# Design review: a minibinder for A-type ATP synthase subunit D

The target was A-type ATP synthase subunit D from Candidatus Altarchaeota.

Target sequence: MADIIEGIHPTRMELLEINKKVVLAVKGHKLLKEKRDTLMTEFLGVIEEAKGLRSGVIESMEKAYDDLIAAEAVMSSSDVQSIANSIPESKRVDITLRNVMGVRIPQMSLESSQEAAASWEYRTPMSTAKIDDSVESFNAVLKKLIKLVEVEETILRLGEEIKKTKRRVNSLEHRMIPRLEVTQFYINMRLEEIERETFSSLKAVKRKKERERKQHEENSSL

Starting binder: MTDAERDLLADLADRYGLPPALDLVLMMREAARRAGRRILDDPDDDPDDEFGRAWRAWYDYLRQ

Structure prediction before any mutation:
């Protein structure tokens, strides 16, 4: 059961204020529901994107492993490891934020240090085509993994905002709006009651004046 | 990511000496899984609505 807002006095001014609050709360409720629904649509879409990316990551990892095995078949595991260790560690993940309906979403990208790594020269007289294939396969895995993380973080942030928005909608719908409406009804009822009492008192004063006037006329006509 | 996917990536990392960016990505994914658990545990007035169902399904998917 909704409770009346504490400290309310039944005046015309207070009725006007509560009427405005009801209108504002109803409009806010509608806008929050629209935000919730829009975020939900985005949320479900990004989830489907993430599932597709995950399959692609698995395929890329399998290819990278196959390419590594092929490179080891041409040369020893220690030669492959030595070349892998010489790849520059300067690769960076750039993180920026974009705003989607009040939700800060990460955008992640891998800097072009991959181009630098791809251009470095191999020291050994090994098959460079097999090594280049392996490097490209691992870079492809890394790019897809970064995208997957970005998408998964997006899902998390959308979920957080949806949950907050749900709470606000529920609070307005089940607590705030009913409380305002009950208070509005109470003030209106009290003002009508006060008006009826004032009208009855005025009629009683008027009848008393009428009786006194008639009594005075009777007494003086003799 | 599944456990099998994680194991394969670890094997590639060991064999190839993968760059620190990959380590960062893996750490970020684990942090996201933990944060997702905290969001799931947060009280919800209507836990079985469309959002609640979708979120639980996603969290179960994420744990694989």
């Amino acid at each position: 059961m909704a409770d009346i807002i504490e400290g309310i006095h039944p005046t015309r001014m207070e009725l006007l204020e509560i009427n405005k609050k009801v209108v504002l709360a109803v409009k806010g409720h509608k806008l929050l529901k629209e935000k919730r629904d829009t975020l939900m649509t985005e949320f479900l879409g990004v989830i489907e994107e993430a599932k597709g990316l995950r399959s692609g990551v698995i395929e890329s990892m399998e290819k990278a492993y196959d390419d590594l095995i092929a490179a080891e078949a041409v040369m020893s595991s220690s030669d492959v490891q030595s070349i892998a260790n010489s790849i520059p560690e300067s690769k960076r993940v750039d993180i920026t934020l974009r705003n989607v309906m009040g939700v800060r979403i990460p955008q992640m990208s891998l800097e072009s240090s991959q181009e630098a790594a791809a251009s470095w020269e191999y020291r050994t007289p090994m098959s460079t085509a097999k090594i280049d294939d392996s490097v490209e396969s691992f870079n492809a895995v890394l790019k897809k993994l970064i995208k997957l993380v970005e998408v998964e973080e997006t899902i998390l942030r959308l979920g957080e905002e949806i949950k907050k928005t749900k709470r606000r909608v529920n609070s307005l719908e089940h607590r705030m709006i009913p409380r305002l409406e009950v208070t509005q009804f109470y003030i209106n009822m009290r003002l009508e009651e006060i008006e009826r009492e004032t009208f009855s008192s005025l009629k009683a004063v008027k009848r008393k004046k009428e009786r006194e006037r008639k009594q005075h006329e009777e007494n003086s006509s003799l | 990511m599944t456990d099998a996917e994680r194991d394969l990536l670890a094997d590639l990392a060991d064999r190839y000496g993968l760059p620190p960016a990959l380590d960062l990505v893996l750490m970020m994914r684990e942090a996201a899984r933990r944060a997702g658990r905290r969001i799931l545990d947060d009280p919800d007035d209507d836990p079985d609505d469309e959002f609640g169902r979708a979120w639980r399904a996603w969290y179960d998917y994420l744990r694989q």

Every structure and binding outcome described here was predicted by computation, not measured.

## 1. Asp46 to Ser, Asp49 to Ala, Tyr61 to Glu

This mutant scored far below the starting binder and could not be placed reliably on the target. Binder Asp49 had formed a salt bridge with target Lys166, and binder Tyr61 had rested against target Lys51 and Arg54. Losing either the charge or the ring may have hurt.

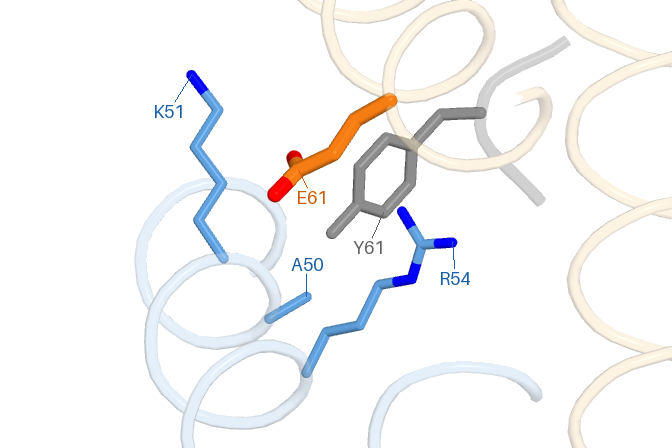
Binder Tyr61 (gray) to Glu (orange), with target Ala50, Lys51 and Arg54 in blue. Each close-up shows one of several predicted models, with close polar atoms joined by dashes; the description keeps to bonds found in a majority of the models.

## 2. Leu8 to Trp, Val25 to Trp, Trp58 to Tyr

These substitutions were computed to be strongly unfavorable against the start, leaving no dependable pose. Tryptophan may have been too bulky where binder Leu8 met target Met61 and Tyr65, or where binder Val25 met target Leu145 and Val149. Shrinking binder Trp58 may also have loosened its fit against target Ile47 and Ile155.

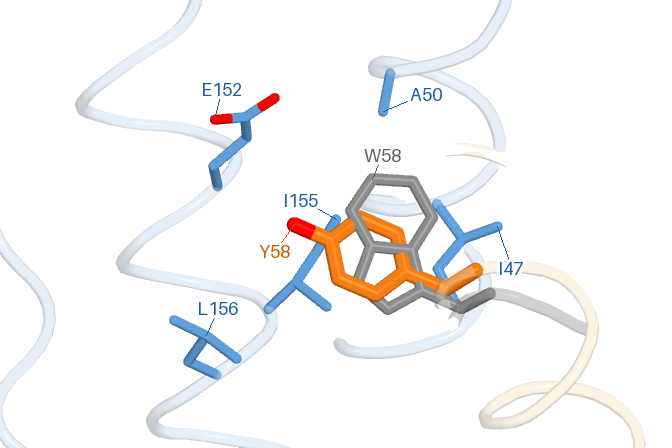
Binder Trp58 to Tyr, with target Ile47, Ala50, Glu152 and Ile155.

## 3. Leu9 to Met, Asp49 to Asn, Gln64 to Met

The mutant scored below the start, and its placement was uncertain. Binder Leu9 had touched target Leu145, and binder Gln64 had shared a backbone hydrogen bond with target Arg54. As in mutant 1, neutralizing binder Asp49 removed a charged partner for target Lys166, a possible common cause.

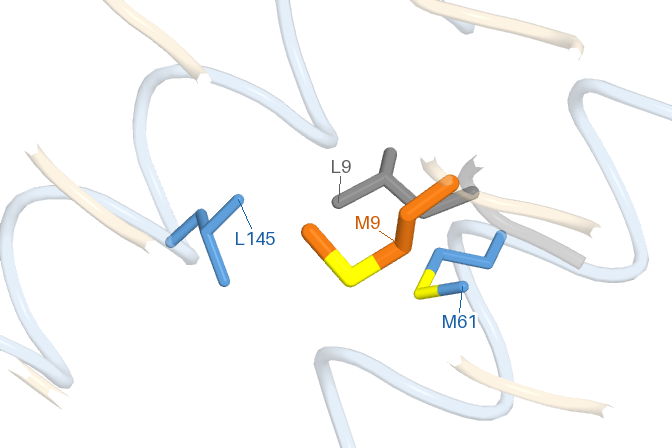
Binder Leu9 to Met, with target Met61 and Leu145.

## 4. Ala31 to Ser, Arg38 to Met, Trp55 to Leu

This combination scored above the start and became the working design. In a shifted pose, binder Ser31 hydrogen-bonded to target Glu152, and binder Met38 lay along target Leu156, Gly159, Glu160 and Lys163. Neither position had made steady contact before. Binder Leu55 only grazed target Phe43, giving up tryptophan's broad packing but perhaps making room for methionine near target Gly159.

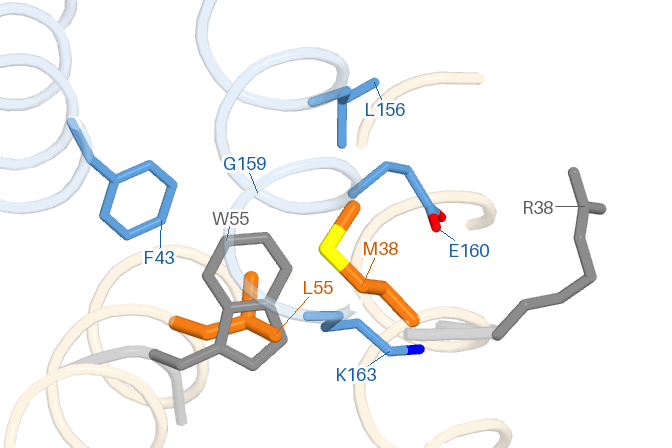
Binder Arg38 to Met and Trp55 to Leu, the old binder overlaid on the new pose, with target Phe43, Leu156, Gly159 and Lys163.

## 5. Leu9 to Val, Leu26 to Glu, Ile39 to Leu

Computed to be favorable, these substitutions were carried forward. Binder Val9 kept leucine's contacts with target Met61 and Leu145, while the other two positions stayed off the interface. The benefit may have been indirect: binder Met1 gained contacts with target Leu148 and Glu152, and binder Glu5 recovered a salt bridge to target Arg54.

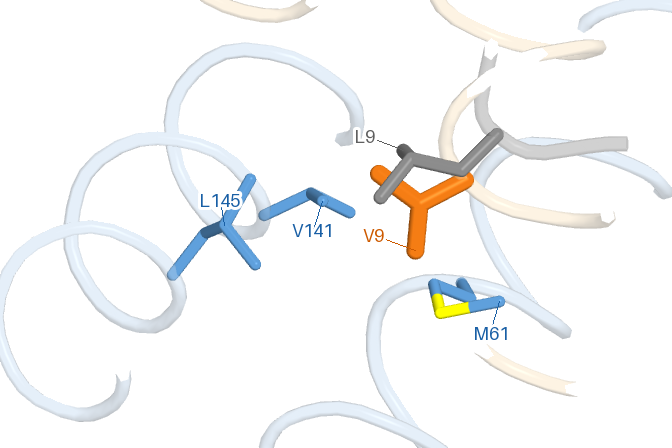
Binder Leu9 to Val, with target Met61, Val141 and Leu145.

## 6. Glu26 to Leu, Met38 to Leu, Leu55 to Trp

The result scored far below the working design. Binder Trp55 regained its original packing, but binder Leu38 lacked methionine's contacts with target Leu156 and Gly159. Binder position 26 remained uninvolved. Binder positions 38 and 55 may have competed for the same patch.

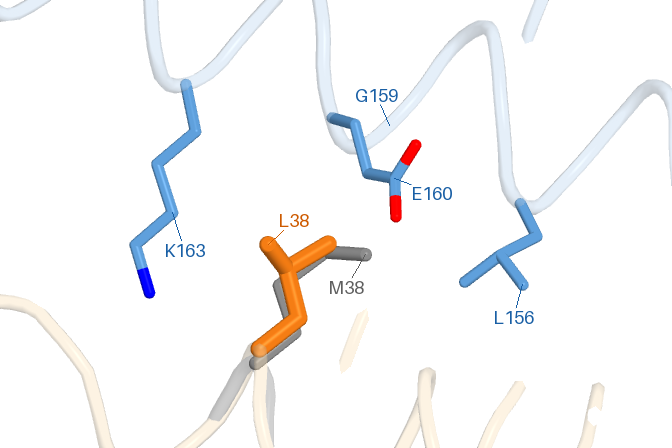
Binder Met38 to Leu, with target Leu156, Gly159, Glu160 and Lys163.

## 7. Pro20 to Ala, Met38 to Phe, Leu40 to Pro

This set was computed to be highly unfavorable. Binder Phe38 kept methionine's partners and binder Ala20 only brushed the target, so their contacts explained little. Binder Pro40 made no steady contact, but proline lacks a backbone hydrogen-bond donor and may have strained the second helix.

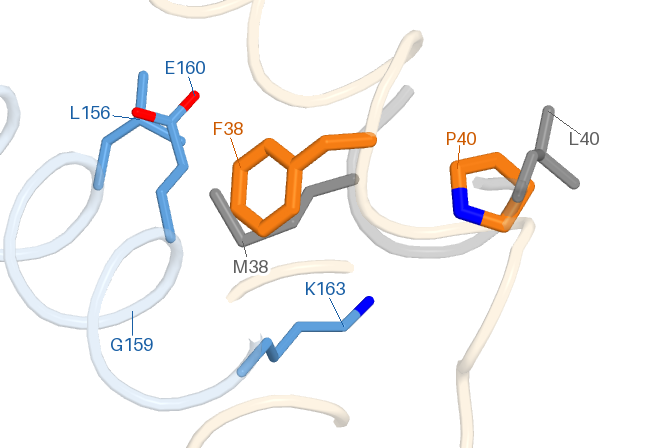
Binder Met38 to Phe and Leu40 to Pro, with target Leu156, Gly159, Glu160 and Lys163.

## 8. Glu5 to Trp, Ser31 to Thr, Arg34 to His

The mutant scored far below the working design. Binder Trp5 and Thr31 added packing, but salt bridges disappeared between binder Glu5 and target Arg54, and between binder Arg34 and target Glu153 and Glu160. Histidine offered a hydrogen bond to target Glu160 instead. The added packing apparently could not replace the paired charges.

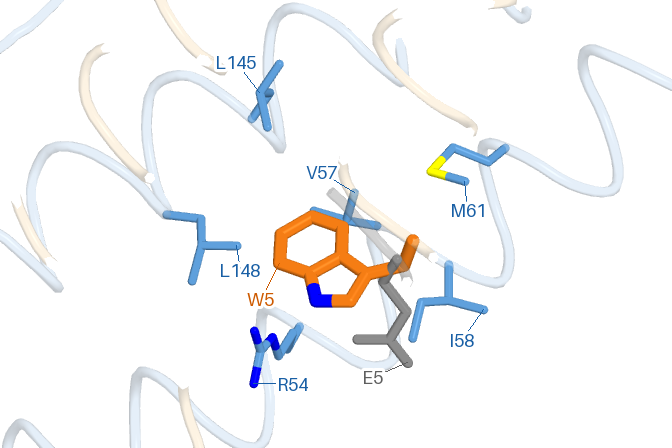
Binder Glu5 to Trp, with target Arg54, Val57, Ile58 and Leu148.

## 9. Tyr16 to Ile, Ser31 to Asp, Arg34 to Glu

Together these were computed to be very unfavorable. The pose moved, and binder Ile16 lacked tyrosine's hydrogen bonds to target Ser134. Binder Asp31 and Glu34 found no stable partners, plausibly because target Glu152, Glu153 and Glu160 repelled them.

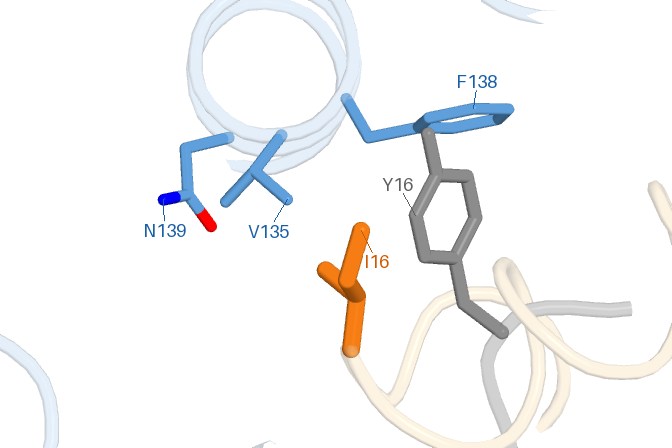
Binder Tyr16 to Ile, the old binder overlaid on the new pose, with target Val135, Phe138 and Asn139.

## 10. Leu18 to Phe, Leu24 to Asp, Ala54 to Met

This mutant scored far below the working design and yielded no trustworthy pose. Binder Leu24 had sat against target Leu145, Ile146 and Val149, a hydrophobic surface where burying aspartate would probably be costly. The other substitutions added bulk at positions facing target Phe138 and Phe43, with unknown individual effects.

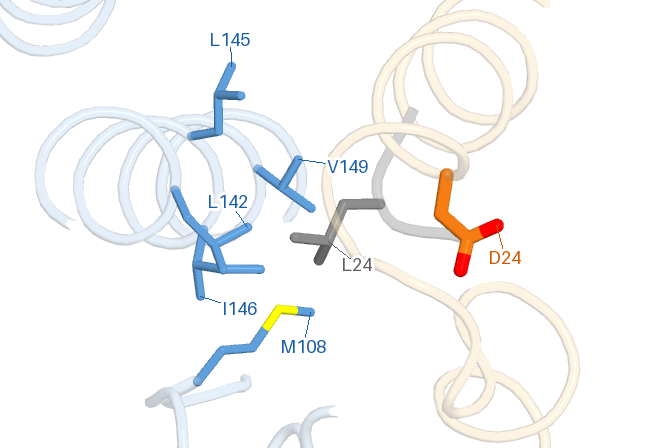
Binder Leu24 to Asp, with target Leu145, Ile146 and Val149.

## 11. Met1 to Trp, Glu5 to Tyr, Arg34 to Leu

The computed effect was strongly unfavorable. The binder shifted, and neither new aromatic residue held a contact, whereas binder Met1 had touched target Val57 and Leu148. Binder Leu34 still met target Leu156, but the salt bridges of binder Glu5 and Arg34 were gone, again suggesting that those charges mattered.

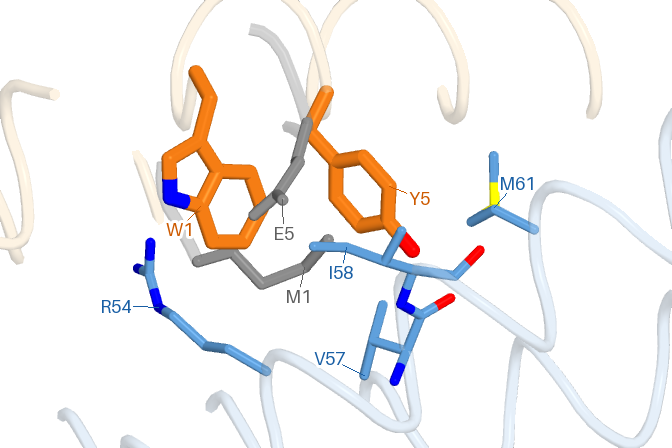
Binder Met1 to Trp and Glu5 to Tyr, the old binder overlaid on the new pose, with target Arg54, Val57 and Ile58.

## 12. Arg6 to Leu, Pro20 to Ala, Gln64 to Ser

This mutant scored above the working design and replaced it. Binder Ser64 gained a backbone hydrogen bond with target Arg54, while binder positions 6 and 20 had no lasting contacts before or after. Binder Met28 and Ser31 also engaged target Glu152, so subtle repositioning may have helped. Binder Ala20's presence here made it a less likely culprit in mutant 7.

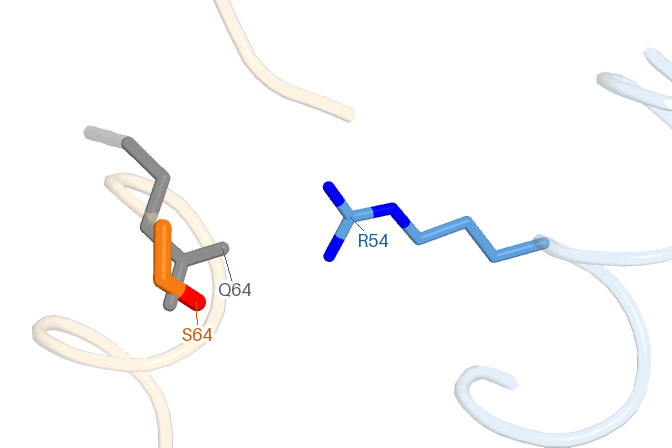
Binder Gln64 to Ser, with target Arg54.

## 13. Tyr16 to Ile, Met28 to Phe, Met38 to Ser

Against the new working design, this set was computed to be highly unfavorable. Binder Ile16 again lost the hydrogen bonds to target Ser134, and binder Phe28 traded target Leu148 and Glu152 for Leu145. Binder Ser38 hydrogen-bonded to target Glu160 but gave up methionine's packing. Any of these losses could have contributed.

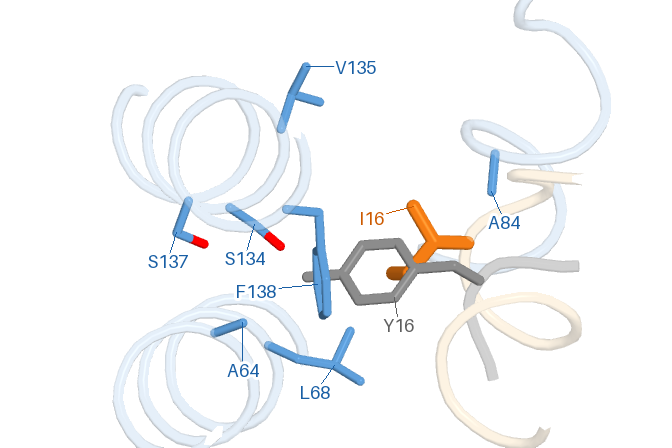
Binder Tyr16 to Ile, with target Leu68, Ser134 and Phe138.

## 14. Met1 to Gln, Leu8 to Phe, Asp45 to Leu

The combination scored far below the working design. Polar binder Gln1 lost the packing against target Val57 and Leu148. Binder Phe8 still touched target Met61 and Tyr65, but hydrogen bonds from binder positions 8 and 11 to that tyrosine vanished, perhaps through crowding. Binder position 45 lost only a glancing contact with target Asn170.

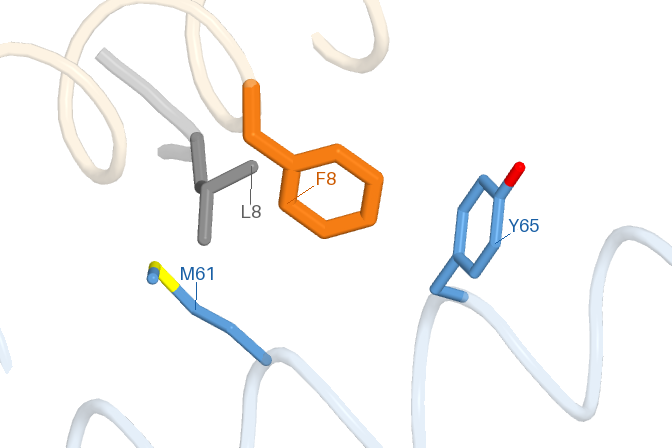
Binder Leu8 to Phe, with target Met61 and Tyr65.

## 15. Leu18 to Gln, Met38 to Ile, Ala54 to Met

These substitutions were computed to be unfavorable and were not kept. Binder Gln18 added hydrogen bonds to the backbone of target Pro88 and Ser90, and binder Met54 reached target Ile162. However, binder Ile38 missed target Gly159, and binder Met28 and Ser31 lost contacts with target Glu152, which may have outweighed the gains.

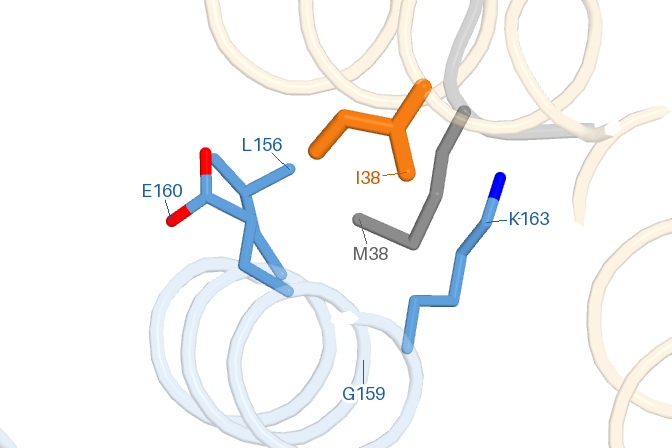
Binder Met38 to Ile, with target Leu156, Gly159, Glu160 and Lys163.

## Final design and what the target wants

Mutant 12 was the best overall, combining the substitutions of mutants 4, 5 and 12. It scored far above the start, with a confidently predicted interface.

Final binder: MTDAELDLVADLADRYGLPAALDLVEMMRESARRAGRMLLDDPDDDPDDEFGRALRAWYDYLRS

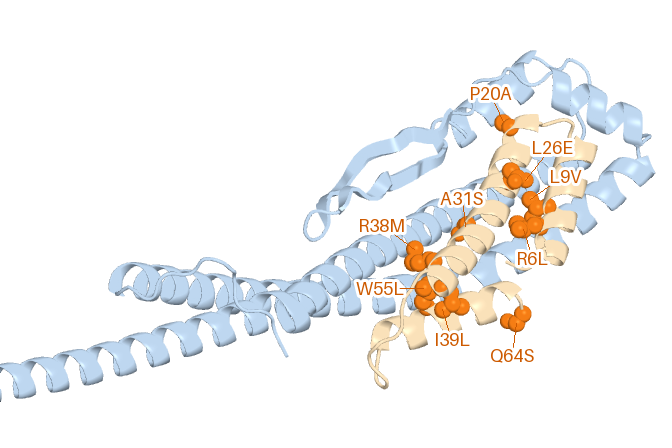
The final complex, with the target pale blue, the binder pale orange and side chains that differ from the start as orange spheres.

Substitutions always came in groups, so preferences at single positions remain inferences. The predictions favored hydrophobic contacts from all three binder helices. Binder Leu8, Val9 and Leu12 covered the region around target Met61, while binder Leu24, Met27 and Met28 covered the patch from target Leu145 to Val149. Aromatic binder Phe51 and Trp58 met target Phe43, Ile47 and Ile155. Beside target Gly159, the favored arrangement was flexible binder Met38 paired with Leu55.

Around this core, the predictions favored complementary polar groups: binder Glu5 opposite target Arg54, binder Arg34 opposite target Glu153, and binder Asp49 opposite target Lys166. Hydroxyl-bearing binder Tyr16 and Ser31 suited target Ser134 and Glu152, respectively.

The predictions argued against removing those charge pairs, placing acids at binder positions 24, 31 or 34, adding aromatic bulk at binder positions 1, 5 or 8, and putting proline late in the binder's second helix.